Variants of a nanobody designed against CDP-4-dehydro-6-deoxyglucose reductase

The target is CDP-4-dehydro-6-deoxyglucose reductase from Bacillales.

Target sequence: MYKVKVLNQNGIQQELVCKDNQTLLDAANIQGVTINYACKGGGCGLCKIKVNEGSYERGKSSKAVLPDSEREQDYTLACKTFPKSDMQVLV

Starting nanobody, numbered sequentially along the chain: QLQLVESGGGLVQAGGSMRLSCAASGTFEILVMGWHRQAPGKQRELVARIIDEIITYDDSVKGRFTISRDNTKNTVYLQMNSLKVEDTAVYYCAAIARVYAGGKRYLELYWGQGTQVTVSS

Here is the predicted structure of the unmutated complex.
């Protein structure tokens, strides 16, 4: 299990624990950490986050929603992202 | 430590305009800059922020306020137009800096002292 620090737009920092086979969004929902979403399929973009530190793996998602330029800057969709280390993310 | 210095607040009539500035001092890598406000009896809330090229506004200020950033001066600006009495608050500059230590990256949040904006009817 990995620790994920979540800093939101209001400056509030929360911490969640996430398995390497669990999406960040699912872990956040279970533990009461707010990350926006409308779907869990990677097509809507409401769960877009920026990873500041840590390793992760992406599942499939739309390039219209998450272009390669954003992927290169460590933007990812929380509903399609699995941790591979402790992480710090901006939501 | 990163220091944030706000300027530009004051008294303005409803419908008027005002521009806030916030300069960051230091050699920090600043990831996020933005503005929050705290009205009397309310919690501090986000007004606008910039991360990379992505700008976020609170719904109550969209179309009236514009945030911009001059990375060469580490300065963020808030242009406030069509001001309303409801915009009266202390406005705080905020920054999130990336700090490197021990081969890891950390995030630290910094606040300015705040500047009063008062909108009279």
């Amino acid at each position: 299990m990995y620790k994920v620090k979540v800093l939101n737009q209001n400056g509030i920092q929360q911490e969640l624990v996430c398995k390497d086979n669990q999406t960040l969004l699912d872990a956040a929902n279970i533990q009461g950490v707010t990350i926006n979403y409308a779907c869990k399929g990677g097509g809507c973009g409401l769960c877009k986050i920026k990873v500041n530190e840590g390793s992760y793996e992406r599942g499939k998602s739309s390039k219209a929603v998450l272009p390669d330029s954003e992927r290169e800057q460590d933007y990812t969709l929380a509903c399609k992202t699995f941790p591979k280390s402790d992480m710090q993310v901006l939501v | 430590q990163l220091q944030l210095v706000e300027s530009g607040g004051g008294l303005v009539q409803a419908g008027g305009s005002m521009r806030l500035s916030c300069a960051a001092s230091g050699t920090f890598e600043i990831l996020v800059m933005g503005w929050h406000r705290q009205a009397p009896g309310k919690q501090r809330e986000l007004v606008a922020r910039i991360i990379d090229e992505i700008i976020t506004y609170d719904d109550s200020v969209k179309g009236r306020f514009t945030i911009s950033r001059d990375n060469t001066k580490n300065t963020v600006y808030l242009q406030m137009n069509s001001l309303k009495v409801e915009d009266t608050a202390v406005y705080y500059c905020a920054a999130i800096a990336r700090v490197y230590a021990g081969g890891k990256r950390y995030l630290e949040l910094y606040w300015g002292q705040g500047t009063q904006v008062t909108v009279s009817s």

All structures and binding effects here are computed estimates that would need confirming by experiment.

Round 1. With the starting nanobody as the baseline, is valine in place of Arg49, in CDR2, favourable or unfavourable for binding?

Result: Unfavourable, by prediction. Arg49 rests against target Gln9 and hydrogen-bonds to the backbone of target Val91. The variant cannot be placed reliably, but valine's short side chain cannot donate that bond, which may explain the drop.

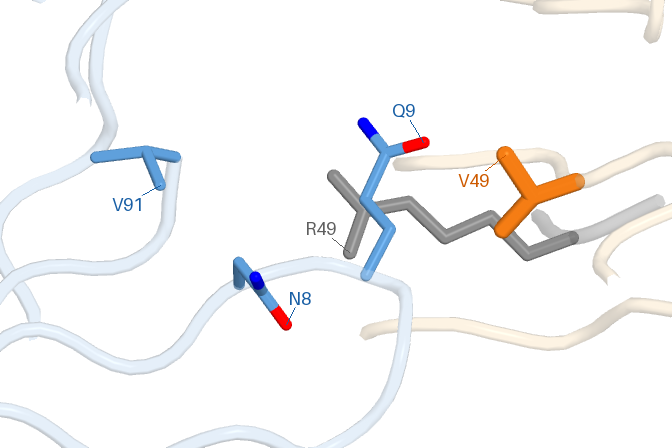
Valine in place of Arg49, with the old side chain gray, the new one orange, and target Asn8, Gln9 and Val91 blue. Only one of the repeated predictions is pictured each time, with dashes for its possible hydrogen bonds; the text counts only contacts that most of the models share.

Round 2. Would leucine in place of Arg49, with asparagine in place of Leu109 in CDR3, make the binder a stronger or a weaker candidate?

Result: Weaker, the prediction suggests. The edits remove arginine's hydrogen-bonding group and the leucine that lies against target Gly11. The new contacts are uncertain, and the loss cannot be assigned to either edit alone.

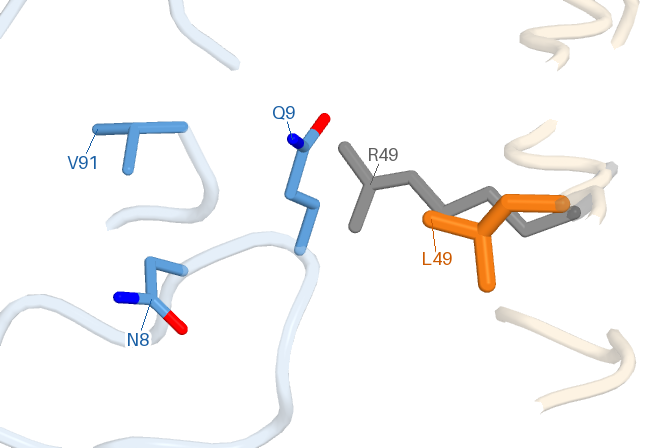
Leucine in place of Arg49, overlaid on the baseline pose near target Gln9 and Val91.

Round 3. What would you expect glutamine in place of Arg98, in CDR3, to do to binding?

Result: Probably weaken it, as modelled. Arg98 hydrogen-bonds to target Asn52. Glutamine can form such bonds too, but it is shorter and may not reach; there is no dependable pose to check this against.

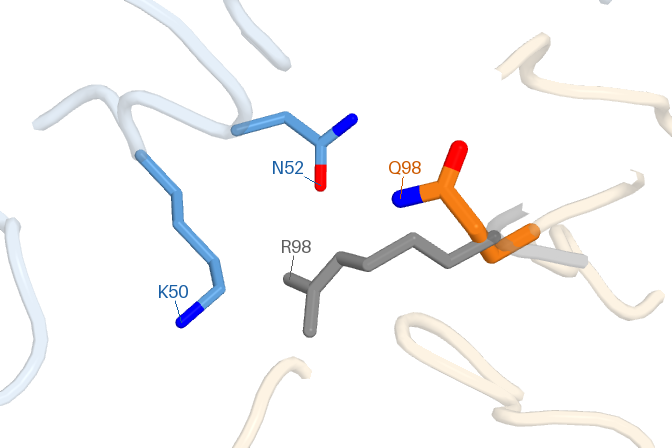
Glutamine in place of Arg98, near target Lys50 and Asn52.

Round 4. Does phenylalanine in place of Leu107, with asparagine in place of Leu109, both in CDR3, improve binding?

Result: No, a predicted regression. Leu107 nestles against target Asn52 and Leu90, and Leu109 against target Gly11. The variant's placement is unclear. A rigid ring might fit poorly, or asparagine might give up useful nonpolar contact, but neither edit is tested alone.

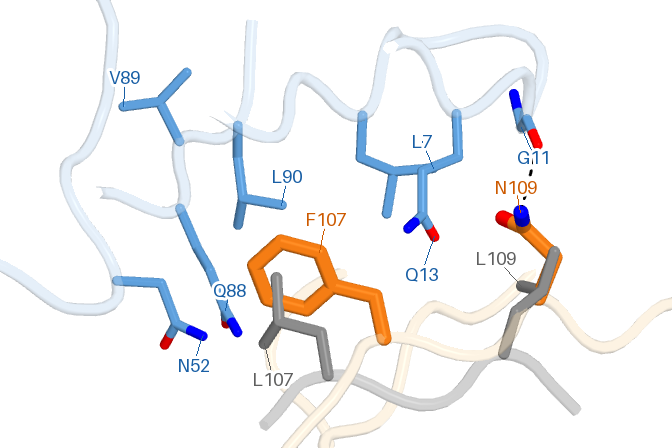
Phenylalanine in place of Leu107 and asparagine in place of Leu109, near target Gly11, Asn52 and Leu90.

Round 5. Would you expect glutamate in place of Arg105, in CDR3, to loosen the binder's hold?

Result: Yes, the modelled hold loosens. Arg105 forms a salt bridge with target Glu53 and hydrogen-bonds to the backbone of target Asn52, while its own backbone bonds to target Gln88. Glutamate would plausibly turn attraction to Glu53 into repulsion, though its position is unresolved.

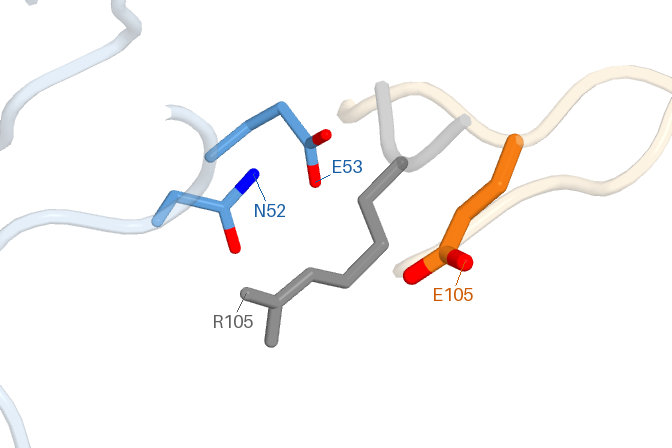
Glutamate in place of Arg105, overlaid on the baseline pose beside target Asn52 and Glu53.

Round 6. What verdict would you give aspartate in place of the binder's own Glu53, in CDR2?

Result: Neutral; predicted binding is about flat. This glutamate has no lasting contact with the target, and aspartate keeps its charge, so little may be at stake. The variant's pose is uncertain, and the edit is not kept.

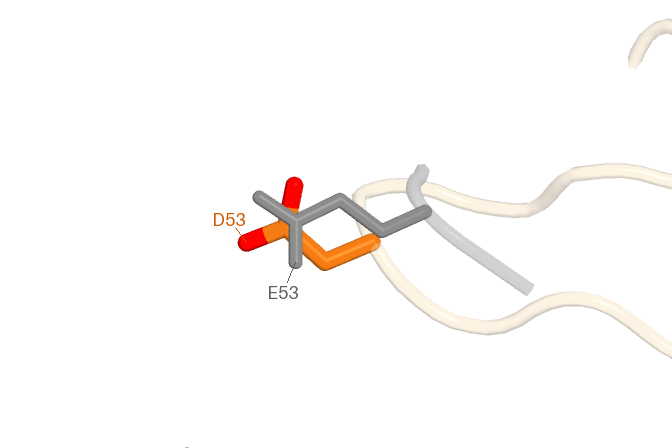
Aspartate in place of binder Glu53, with no target residue near enough to draw.

Round 7. Is tyrosine in place of binder Arg105 favourable or unfavourable for binding?

Result: Unfavourable, as computed. No trustworthy pose emerges, but tyrosine cannot form a salt bridge with target Glu53. Since both an acid and a neutral ring fare worse, arginine's charge, reach or hydrogen bonding seems to matter.

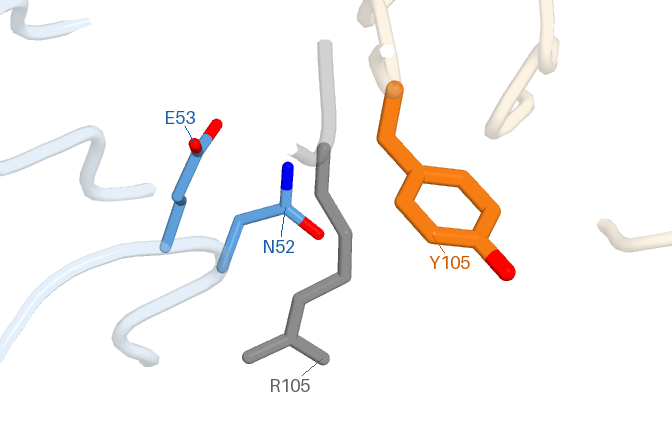
Tyrosine in place of Arg105, beside target Asn52 and Glu53.

Round 8. Would aspartate in place of Ile96, in CDR3, make a stronger or a weaker candidate?

Result: Weaker, by prediction. Ile96 sits against target Leu7 and Leu90. Burying a charge beside these leucines would probably be costly, although where the aspartate settles is unknown.

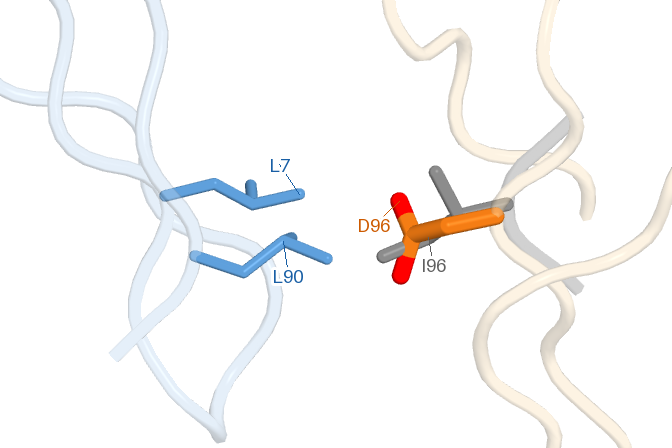
Aspartate in place of Ile96, near target Leu7 and Leu90.

Round 9. What, if anything, would serine in place of Asp52, in CDR2, do to binding strength?

Result: It is expected to weaken it. Asp52 makes a salt bridge with target Lys50 and a hydrogen bond to target Tyr75. Serine is uncharged and shorter, a likely handicap, though its contacts cannot be established. The starting nanobody remains the baseline.

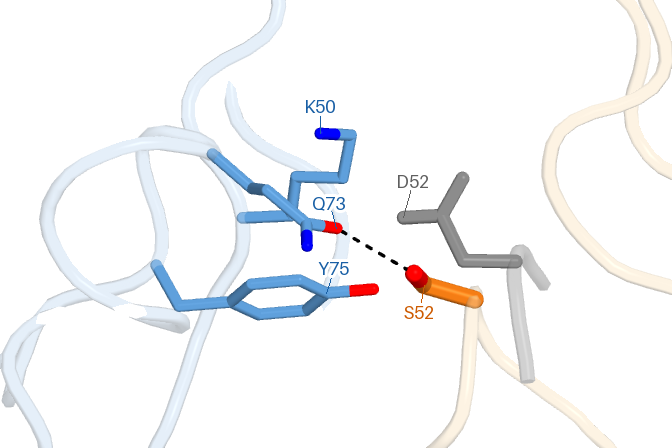
Serine in place of Asp52, near target Lys50, Gln73 and Tyr75.

Round 10. Does methionine in place of Ile51, in CDR2, represent an improvement in binding?

Result: Yes, a predicted improvement. Ile51 touches target Lys50. Methionine keeps that contact and reaches target Tyr75 and Leu90, while its backbone hydrogen-bonds to Tyr75. A longer, flexible chain seems to follow this surface better. The edit joins the baseline.

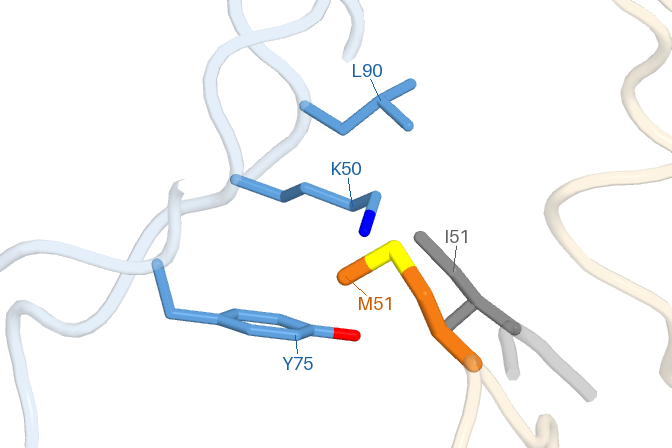
Methionine in place of Ile51, near target Lys50, Tyr75 and Leu90.

Round 11. Would you expect phenylalanine in place of binder Leu109 to loosen the hold on the target?

Result: No, the computed hold tightens. Leucine meets target Gly11, whereas the ring also covers target Asn10, and the binder's framework His36 gains a hydrogen bond to Asn10. A broad, flat side chain may suit this loop, where glycine leaves the backbone accessible. Phe109 is carried forward.

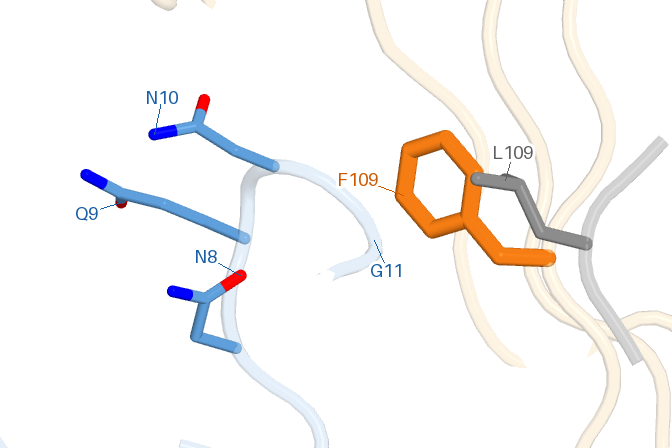
Phenylalanine in place of Leu109, beside target Asn10 and Gly11.

Round 12. What verdict would you give phenylalanine in place of binder Met51?

Result: Unfavourable; predicted binding goes down. In this baseline methionine lies against target Lys50 and Tyr75. The ring adds target Gln9 and Leu90, and new hydrogen bonds link binder Arg49 to target Gln9 and the backbone of binder Leu107 to target Gln88. However, binder His36 loses its hydrogen bonds to target Gln9 and Asn10, and binder Leu46 loses contact with Gln9. The bulkier ring may unsettle the framework's grip on that loop. Met51 stays.

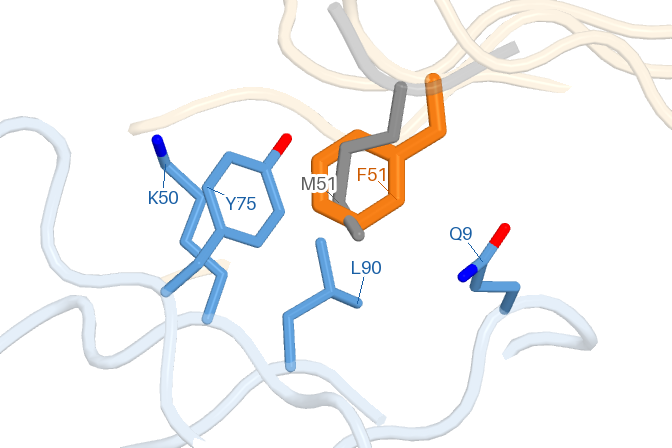
Phenylalanine in place of Met51, near target Gln9, Lys50, Tyr75 and Leu90.

Round 13. Is valine in place of Leu31 in CDR1, with glutamate in place of Asp52 in CDR2, favourable or unfavourable?

Result: Unfavourable, as modelled. Leu31 touches target Leu90, whereas valine meets target Lys50 instead. Glutamate retains aspartate's links to target Lys50 and Tyr75. Either the lost nonpolar contact or strain from the longer acid could be responsible. Neither edit is kept.

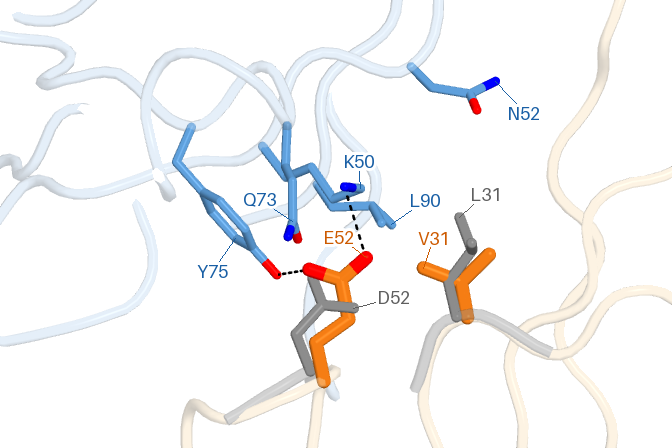
Valine in place of Leu31 and glutamate in place of Asp52, near target Lys50, Tyr75 and Leu90.

Round 14. Would valine in place of binder Asp52 make a stronger or a weaker candidate?

Result: Far weaker, the prediction suggests. Valine still leans on target Tyr75, but the hydrogen bond to it and the salt bridge with target Lys50 are gone. Together with the serine variant, this implies that the position needs its carboxylate. Asp52 stays.

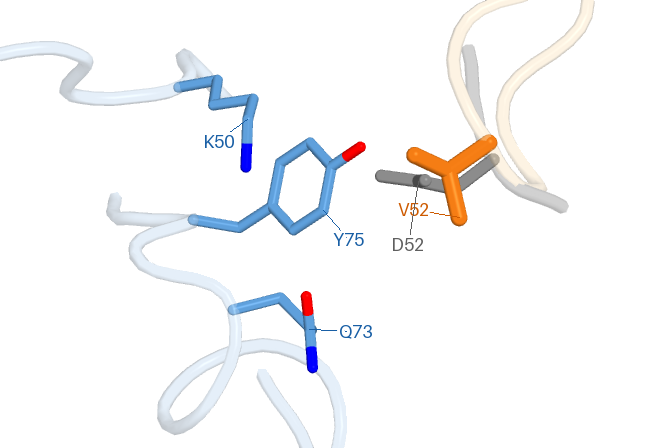
Valine in place of Asp52, near target Lys50, Gln73 and Tyr75.

Round 15. What would you expect aspartate in place of Tyr106, in CDR3, to do to binding?

Result: Probably strengthen it, as computed. Tyrosine only grazes target Asn52 and Gln88. Aspartate forms a salt bridge with target Lys5, hydrogen-bonds to Gln88 and bonds through its backbone to Asn52, while binder Leu107 gains contact with Gln88. These gains apparently outweigh binder Arg105 losing its salt bridge with target Glu53 and its backbone bond to Gln88. Asp106 enters the baseline.

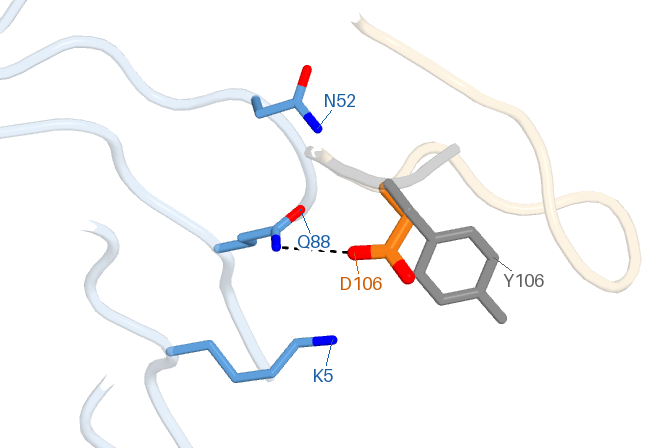
Aspartate in place of Tyr106, near target Lys5, Asn52 and Gln88.

Round 16. Does threonine in place of Ile96, with valine in place of Ala97, both in CDR3, improve binding?

Result: Yes, a modelled improvement. Threonine keeps isoleucine's contact with target Leu90 but loses target Leu7, and neither alanine nor valine at binder position 97 steadily touches the target. The contacts do not explain the gain, and neither edit can be credited alone. Both are kept.

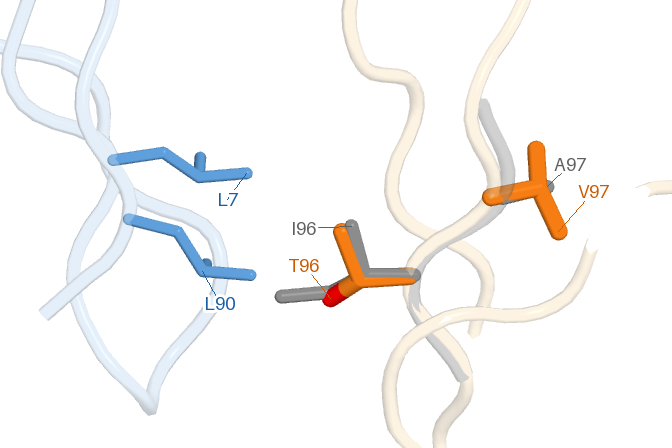
Threonine in place of Ile96 and valine in place of Ala97, with target Leu7 and Leu90.

The best design overall carries Met51, Thr96, Val97, Asp106 and Phe109. It is predicted to bind far better than the starting nanobody, and its interface is modelled with confidence.

Final sequence: QLQLVESGGGLVQAGGSMRLSCAASGTFEILVMGWHRQAPGKQRELVARIMDEIITYDDSVKGRFTISRDNTKNTVYLQMNSLKVEDTAVYYCAATVRVYAGGKRDLEFYWGQGTQVTVSS

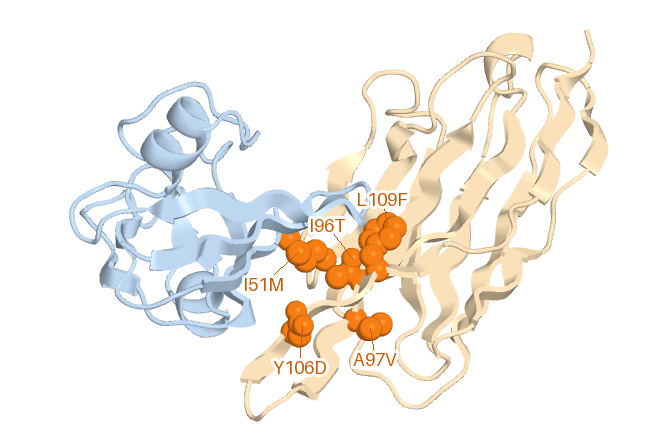
The whole final complex, with the target pale blue, the binder pale orange and side chains that differ from the start as orange spheres.

The predictions favour a binder that covers target Leu90 with mostly nonpolar side chains, here Leu31, Val32, Met51, Thr96 and Leu107. At binder position 51, flexible methionine does better than isoleucine or phenylalanine. Along the target loop from Gln9 to Gly11, they favour an aromatic ring at binder position 109, alongside hydrogen bonds from framework His36 and contact from framework Leu46.

Around that patch, they favour aspartates at binder positions 52 and 106, paired with target Lys50 and Lys5 respectively. They also favour keeping the binder's hydrogen-bonding arginines: Arg49 for the backbone of target Val91, and Arg98 and Arg105 for target Asn52. The binder changes to avoid, on these predictions, are replacing those arginines, placing an acid at 96, putting a bulky ring at 51 and, above all, trading the acid at 52 for a nonpolar side chain.